Target, a cytoplasmic protein from the Brucella/Ochrobactrum group: MDDTASFPEMEDGEDMETATRSETVAYIEQMLEQLSLMAKSMNYVLLAYMIEIALIEAREALHNEAES

Starting nanobody: QVQLVESGGGSVQAGGSLRLSCVASGDNFILELVGWFRQAPGKEREGVAALYVSDGSTYYADSVKGRFTVSLDNAKNTVYLQMNSLKPEDTALYYCAALASRPGPGGLRRRYHYWGQGTQVTVSA

A model of the two together, with the target as the first chain:
Amino acid sequence: MDDTASFPEMEDGEDMETATRSETVAYIEQMLEQLSLMAKSMNYVLLAYMIEIALIEAREALHNEAES
Amino acid sequence: QVQLVESGGGSVQAGGSLRLSCVASGDNFILELVGWFRQAPGKEREGVAALYVSDGSTYYADSVKGRFTVSLDNAKNTVYLQMNSLKPEDTALYYCAALASRPGPGGLRRRYHYWGQGTQVTVSA
């Protein structure tokens, strides 16, 4: 695995975990956007509506990660 | 707490029109997504129309496209469904639904989904 040294611990720990969380949320948001477009293109109205609820929450989560 | 109250349902003949209203009331909330759903006896609930408040975009079930129009008066927190060229197949209990956000602890916004009680629409041949 990666060599993470004690003195560089401040370089790896918090930054790596934060980037992973932010990257994960951004990926989730992007996937939900595509799923919403797919549901809309097939006129699955209830499905698109439910995906949009999740998308709104994902965008909030992404915003919160950017502020921390 | 947000409450959704539908009105405007009733009985009409095929080819007629109705306008449904859904008033959202409560303290310090913002509507983010609104929709209309319907359920006929013995059937699954289905989506009819939705409106995304952020960009005003709408979409409709194929069965109502061109006949129904969803709209929002954001100043009055009122969602409308204009139903034209009604058919017997449109007979159902119609529900308003909304996703609303409110300020939460620490300045974070919290979102909740709400349903109305439903208003009956009956279309006779």

The site is mostly helical, running from about Lys40 to Glu60 of the target, with nonpolar Val45, Leu46, Ile53 and Ile56 around Tyr49. The nanobody meets it with all three CDR loops and some framework. Numbering is sequential along each chain rather than an antibody scheme. Every structure, gain, loss and tie here is a computational estimate, not a measurement.

## A97K and L108E

In CDR3, Ala97 grazes target Tyr49, and Leu108 grazes target Asn64. Is this candidate predicted to bind less well than the start?

No, about as well. Lys97 rests against Tyr49 and Glu108 brushes target His63, apparently adding little. The start remains the current lead.

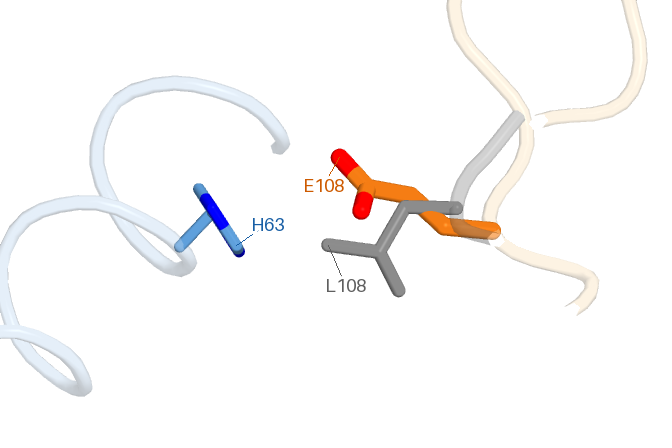
L108E beside target His63, with the old side chain gray, the new one orange and the target blue. These views use one predicted model apiece and draw its polar contacts as dashes; the text goes by what most predictions agree on, which may be fewer bonds.

## G35E

Gly35 in CDR1 lies just within reach of target Tyr49. How does glutamate affect predicted affinity?

It falls sharply, and no reliable pose emerges. There may be too little room here for a side chain.

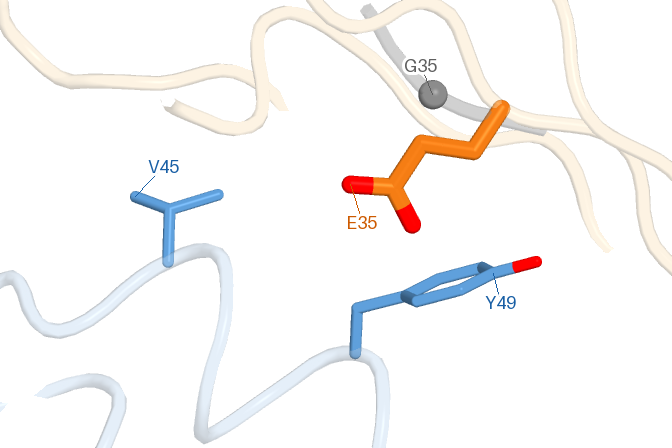
G35E with target Val45 and Tyr49.

## E32L

Glu32 in CDR1 leans on target Ile56. Would leucine disrupt modelled binding?

Yes, severely, leaving the pose uncertain. Leucine seems a natural partner for isoleucine, so the contacts do not explain this.

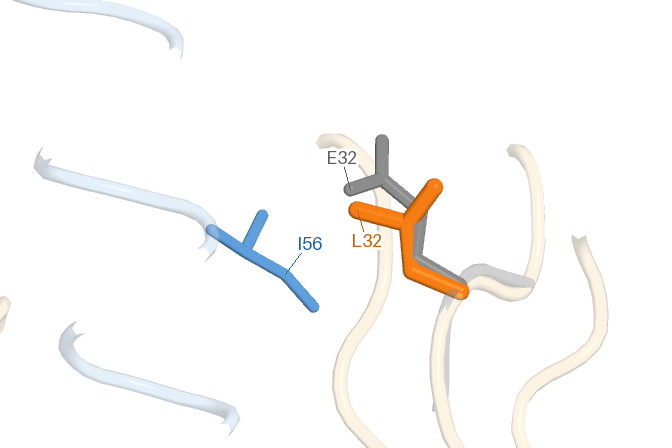
E32L with target Ile56.

## A97I and R111W

Ala97 skims target Tyr49, while Arg111 in CDR3 lies against target Ile56 and Glu57 and forms a salt bridge with Glu60. Is the double mutant predicted to bind less well?

Yes, and it has no dependable pose. Losing the positive charge could be responsible, but the mutations cannot be separated.

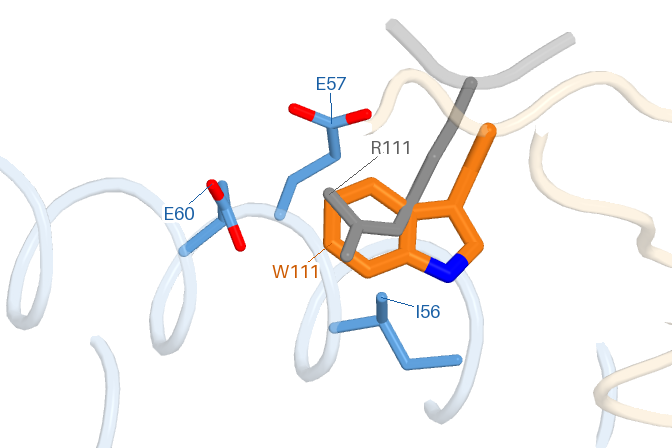
R111W with target Ile56, Glu57 and Glu60.

## H113W

His113 in CDR3 hydrogen-bonds to target Tyr49 and nestles against it and Ile53. What does tryptophan do to predicted affinity?

It drops steeply, with no settled pose. The larger ring probably cannot reproduce histidine's fit and hydrogen bond.

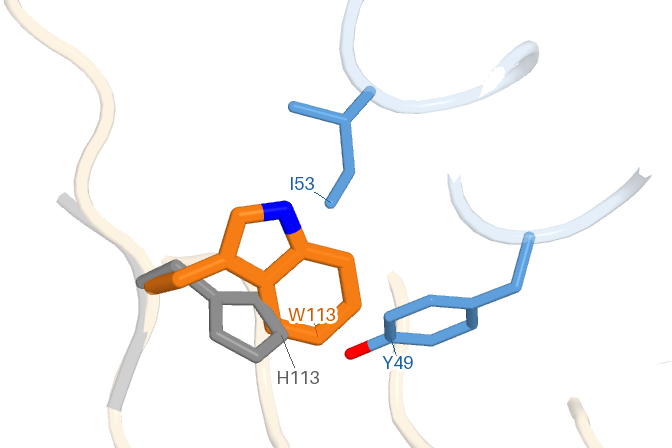
H113W with target Tyr49 and Ile53.

## E32M and Y59A

Glu32 touches target Ile56. Tyr59 in CDR2 covers target Lys40, Val45 and Ala48 and hydrogen-bonds to the backbone of Val45 and Tyr49. Would these mutations disrupt modelled binding?

No, they greatly enhance it, and both enter the current lead. Met32 keeps the Ile56 contact, while Ala59 only grazes Lys40 and Val45. Framework Lys65 gains a hydrogen bond to target Asn43, Arg111 switches its salt bridge from Glu60 to Glu57, and His113 leaves Ile53. Removing the bulky ring may let the nanobody settle differently, though neither mutation can be credited alone.

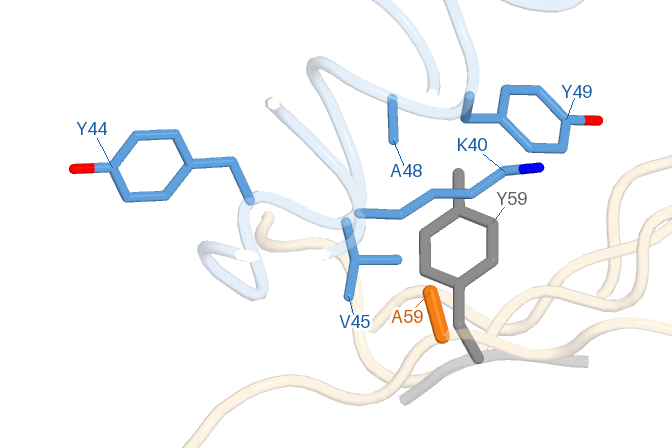
Y59A with target Lys40, Tyr44, Val45, Ala48 and Tyr49.

## H113L

His113 still touches and hydrogen-bonds to target Tyr49. Is the leucine candidate predicted to bind less well than the current lead?

Yes, far less well, and its placement is uncertain. Leucine cannot supply that hydrogen bond, which suggests nonpolar contact alone is insufficient.

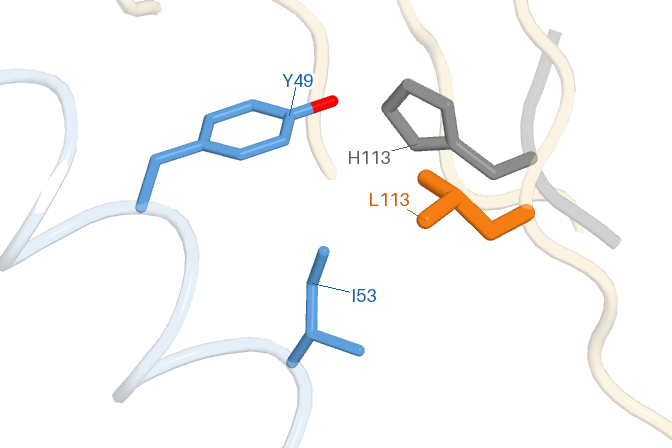
H113L with target Tyr49 and Ile53.

## R111K

Arg111 now pairs with target Glu57 and touches Ile56 and Glu60. How does lysine change predicted affinity?

It decreases. Lys111 forms salt bridges with both glutamates, but the binder's Leu99 loses contact with Ile56. Charge alone seems insufficient, and arginine's longer reach and flat tip may matter.

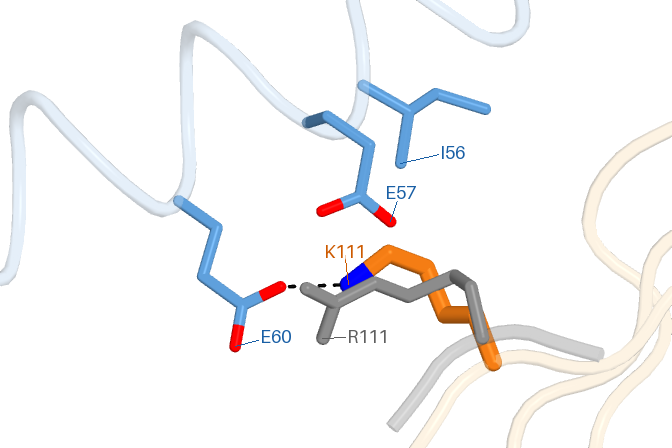
R111K with target Ile56, Glu57 and Glu60.

## L99Y

Leu99 in CDR3 sits on target Ile53 and Ile56. Would tyrosine disturb modelled binding?

No, it improves binding and joins the current lead. Tyr99 keeps both isoleucine contacts and hydrogen-bonds to target Glu57, while Arg111 leaves Ile56 and regains its Glu60 salt bridge. A ring tipped with a hydroxyl seems well suited to a nonpolar patch with an acidic edge.

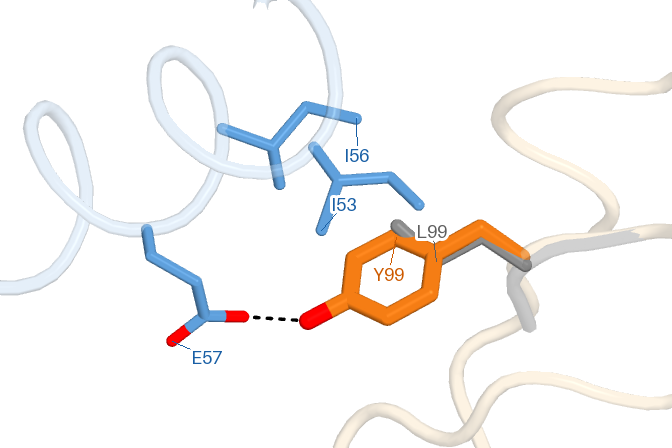
L99Y with target Ile53, Ile56 and Glu57.

## G35S and Y99E

Gly35 skims target Tyr49, and Tyr99 spans target Ile53, Ile56 and Glu57. Is this candidate predicted to bind less well?

Yes, much less well, with no trustworthy pose. Glu99 could repel Glu57 and Ser35 could crowd Tyr49, but their shares are unknown.

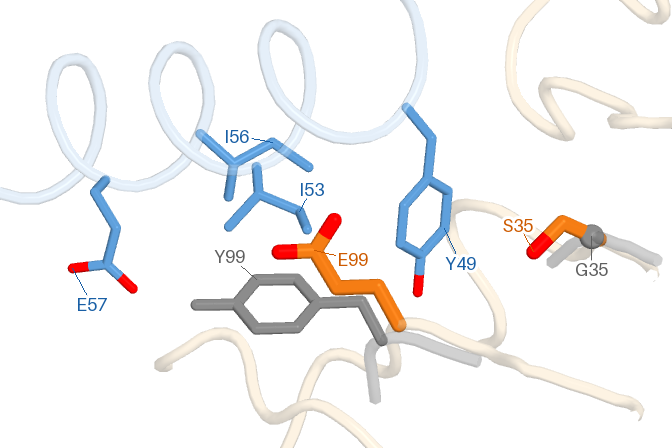
Y99E and G35S with target Tyr49, Ile53, Ile56 and Glu57.

## R111L

Arg111 forms salt bridges with target Glu57 and Glu60. What is leucine's effect on predicted affinity?

It declines sharply. Leu111 touches both glutamates and Ile56 but offers no charge, and the binder's Leu33 loses contact with Ile53. The missing salt bridges are a likely cause.

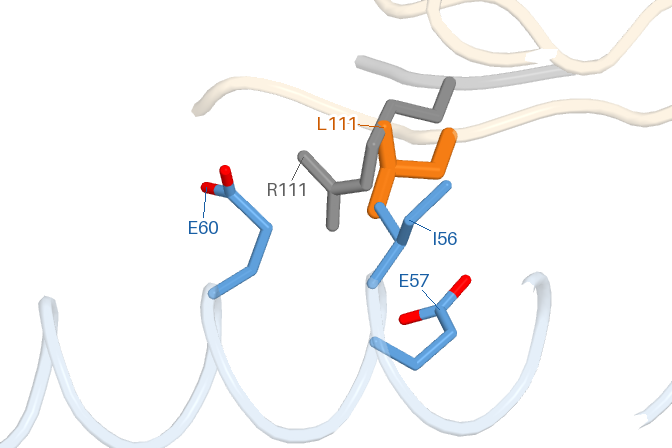
R111L with target Ile56, Glu57 and Glu60.

## A59V

Ala59 only just reaches target Val45. Would valine disrupt modelled binding?

No, it enhances binding and is kept in the current lead. Val59 fits against target Lys40, Asn43 and Val45, and the binder's Tyr52 gains a hydrogen bond to the Ala48 backbone. Valine probably fills space that alanine leaves empty, without tyrosine's bulk.

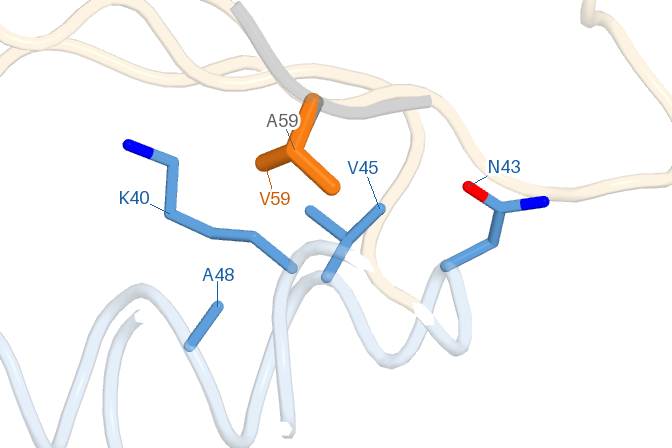
A59V with target Lys40, Asn43, Val45 and Ala48.

## G35V

Gly35 makes only glancing contact with target Tyr49. Is the valine candidate predicted to bind less well?

Yes. Val35 presses on Tyr49, but the binder's Phe37 loses that ring, Leu33 loses Ile53, and Tyr52 loses its bond to Ala48. The added side chain seems to wedge the surfaces apart.

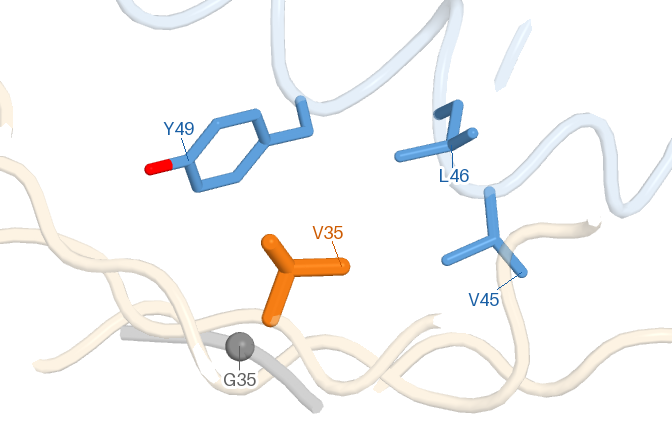
G35V with target Val45, Leu46 and Tyr49.

## Y99K

Tyr99 covers target Ile53 and Ile56 and hydrogen-bonds to Glu57. How does lysine affect predicted affinity?

It falls steeply, and the pose becomes unreliable. Any attraction to Glu57 apparently cannot replace a broad nonpolar surface over the isoleucines.

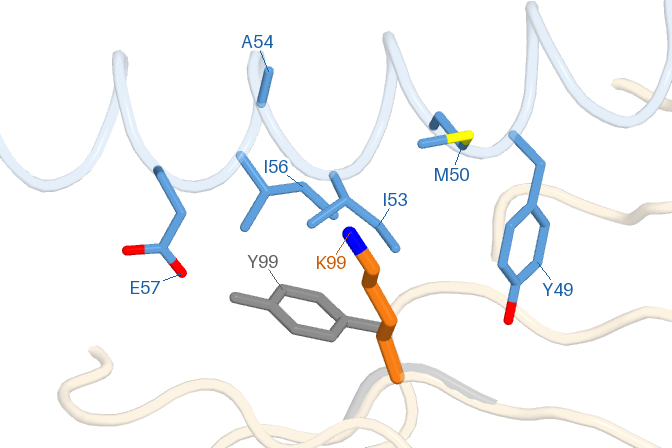
Y99K with target Tyr49, Ile53, Ile56 and Glu57.

## A50K

Ala50 in CDR2 lightly brushes target Val45 and Tyr49. Would lysine disrupt modelled binding?

Yes, severely, and no convincing pose appears. A long, charged side chain is probably hard to bury in this tight, largely nonpolar spot.

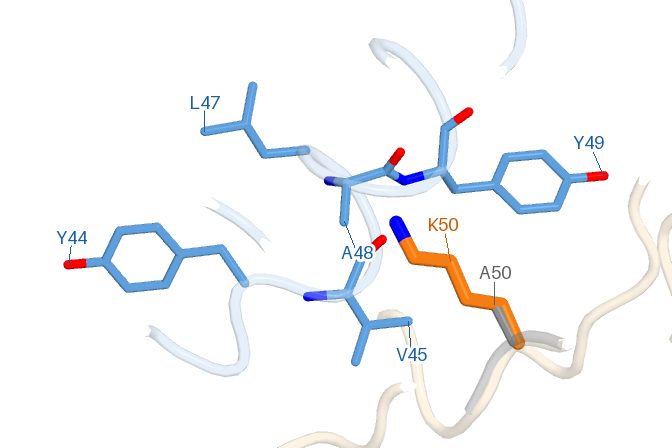
A50K with target Val45, Ala48 and Tyr49.

## Y52F

Tyr52 in CDR2 lies against target Lys40 and Glu52 and hydrogen-bonds to the Ala48 backbone. Is phenylalanine predicted to bind less well?

No, about as well, and the current lead stays unchanged. Phe52 touches Lys40, Ala48 and Glu52, suggesting that the ring matters more than the hydroxyl.

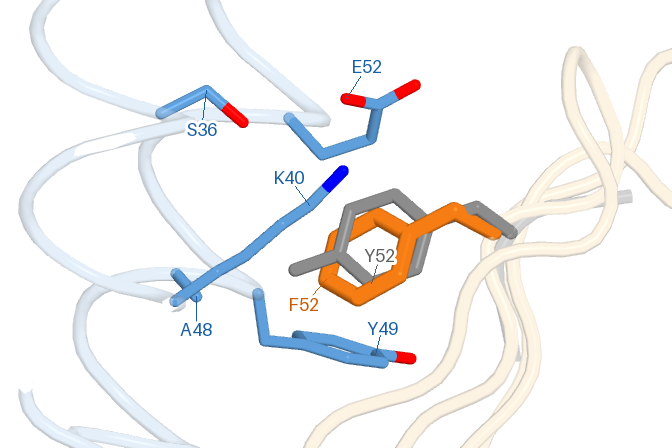
Y52F with target Lys40, Ala48 and Glu52.

## Y99R

Tyr99 links the target's Ile53 and Ile56 to Glu57. What does arginine do to predicted affinity?

It drops sharply, with no dependable pose. As with lysine, a charged side chain seems a poor cover for the isoleucines, even with an acid nearby.

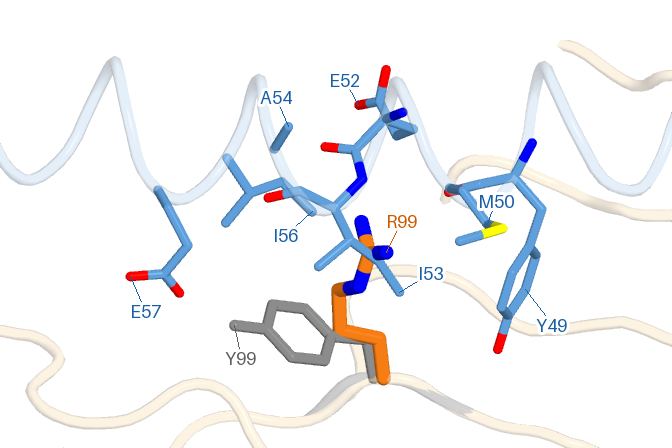
Y99R with target Ile53, Ile56 and Glu57.

## Y52H and H113P

Tyr52 contacts target Lys40, Ala48 and Glu52, while His113 hydrogen-bonds to target Tyr49. Would these mutations disrupt modelled binding?

Yes, binding weakens. His52 hydrogen-bonds to target Glu52 but gives up Lys40 and Ala48, and Pro113 makes no lasting contact. Leu33 also loses Ile53, and Arg111 no longer lies against Glu57. Losing His113 fits the earlier results, though either mutation could contribute.

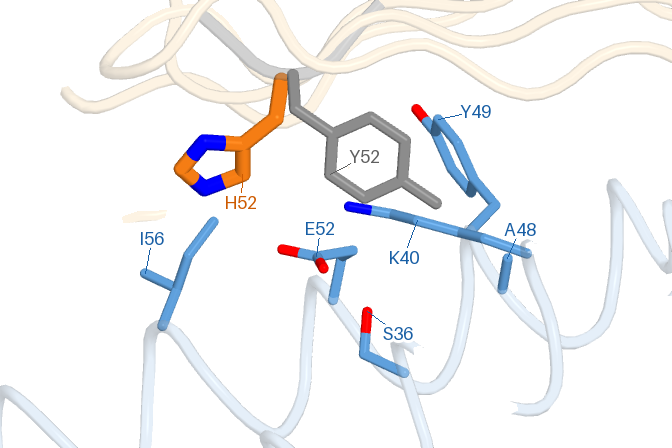
Y52H with target Lys40, Ala48 and Glu52.

## What the predictions favor

The best design carries E32M, L99Y and valine in place of Tyr59. It is predicted to bind far better than the start, with a confidently modelled interface.

Its sequence: QVQLVESGGGSVQAGGSLRLSCVASGDNFILMLVGWFRQAPGKEREGVAALYVSDGSTVYADSVKGRFTVSLDNAKNTVYLQMNSLKPEDTALYYCAAYASRPGPGGLRRRYHYWGQGTQVTVSA

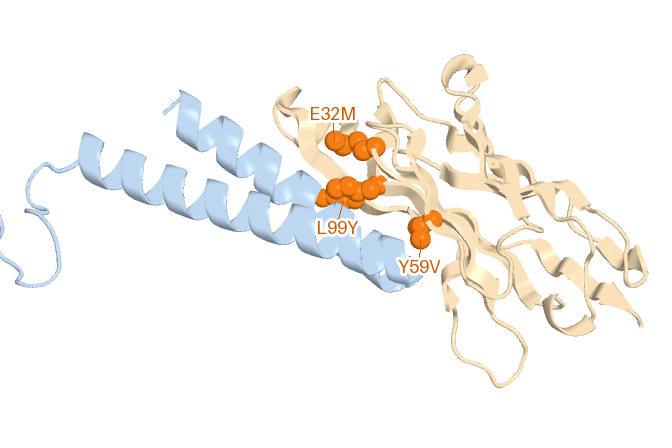
The final complex, with the target pale blue, the binder pale orange and the side chains that differ from the start as orange spheres.

Target Tyr49 is central, surrounded by the binder's Leu33, Phe37 and His113 and hydrogen-bonded to the Ala98 backbone. The predictions favor keeping histidine at 113 and leaving room nearby with Gly35 and Ala50.

Over target Ile53 and Ile56, they favor tyrosine at binder position 99, whose hydroxyl reaches Glu57, and disfavor charged residues there. Met32 also touches Ile56, but it is tested only alongside another mutation, and leucine there fares poorly. The acidic pair Glu57 and Glu60 is best met by arginine at 111, ahead of lysine or leucine.

At the other end, the predictions favor compact valine at 59 against target Val45 and tyrosine or phenylalanine at 52 beside Lys40 and Glu52. The binder's Ser57 hydrogen-bonds to Lys40, and Asp62 and Lys65 to Asn43. Avoid adding bulk or charge at the tight spots around Tyr49, where even a new contact can displace existing ones.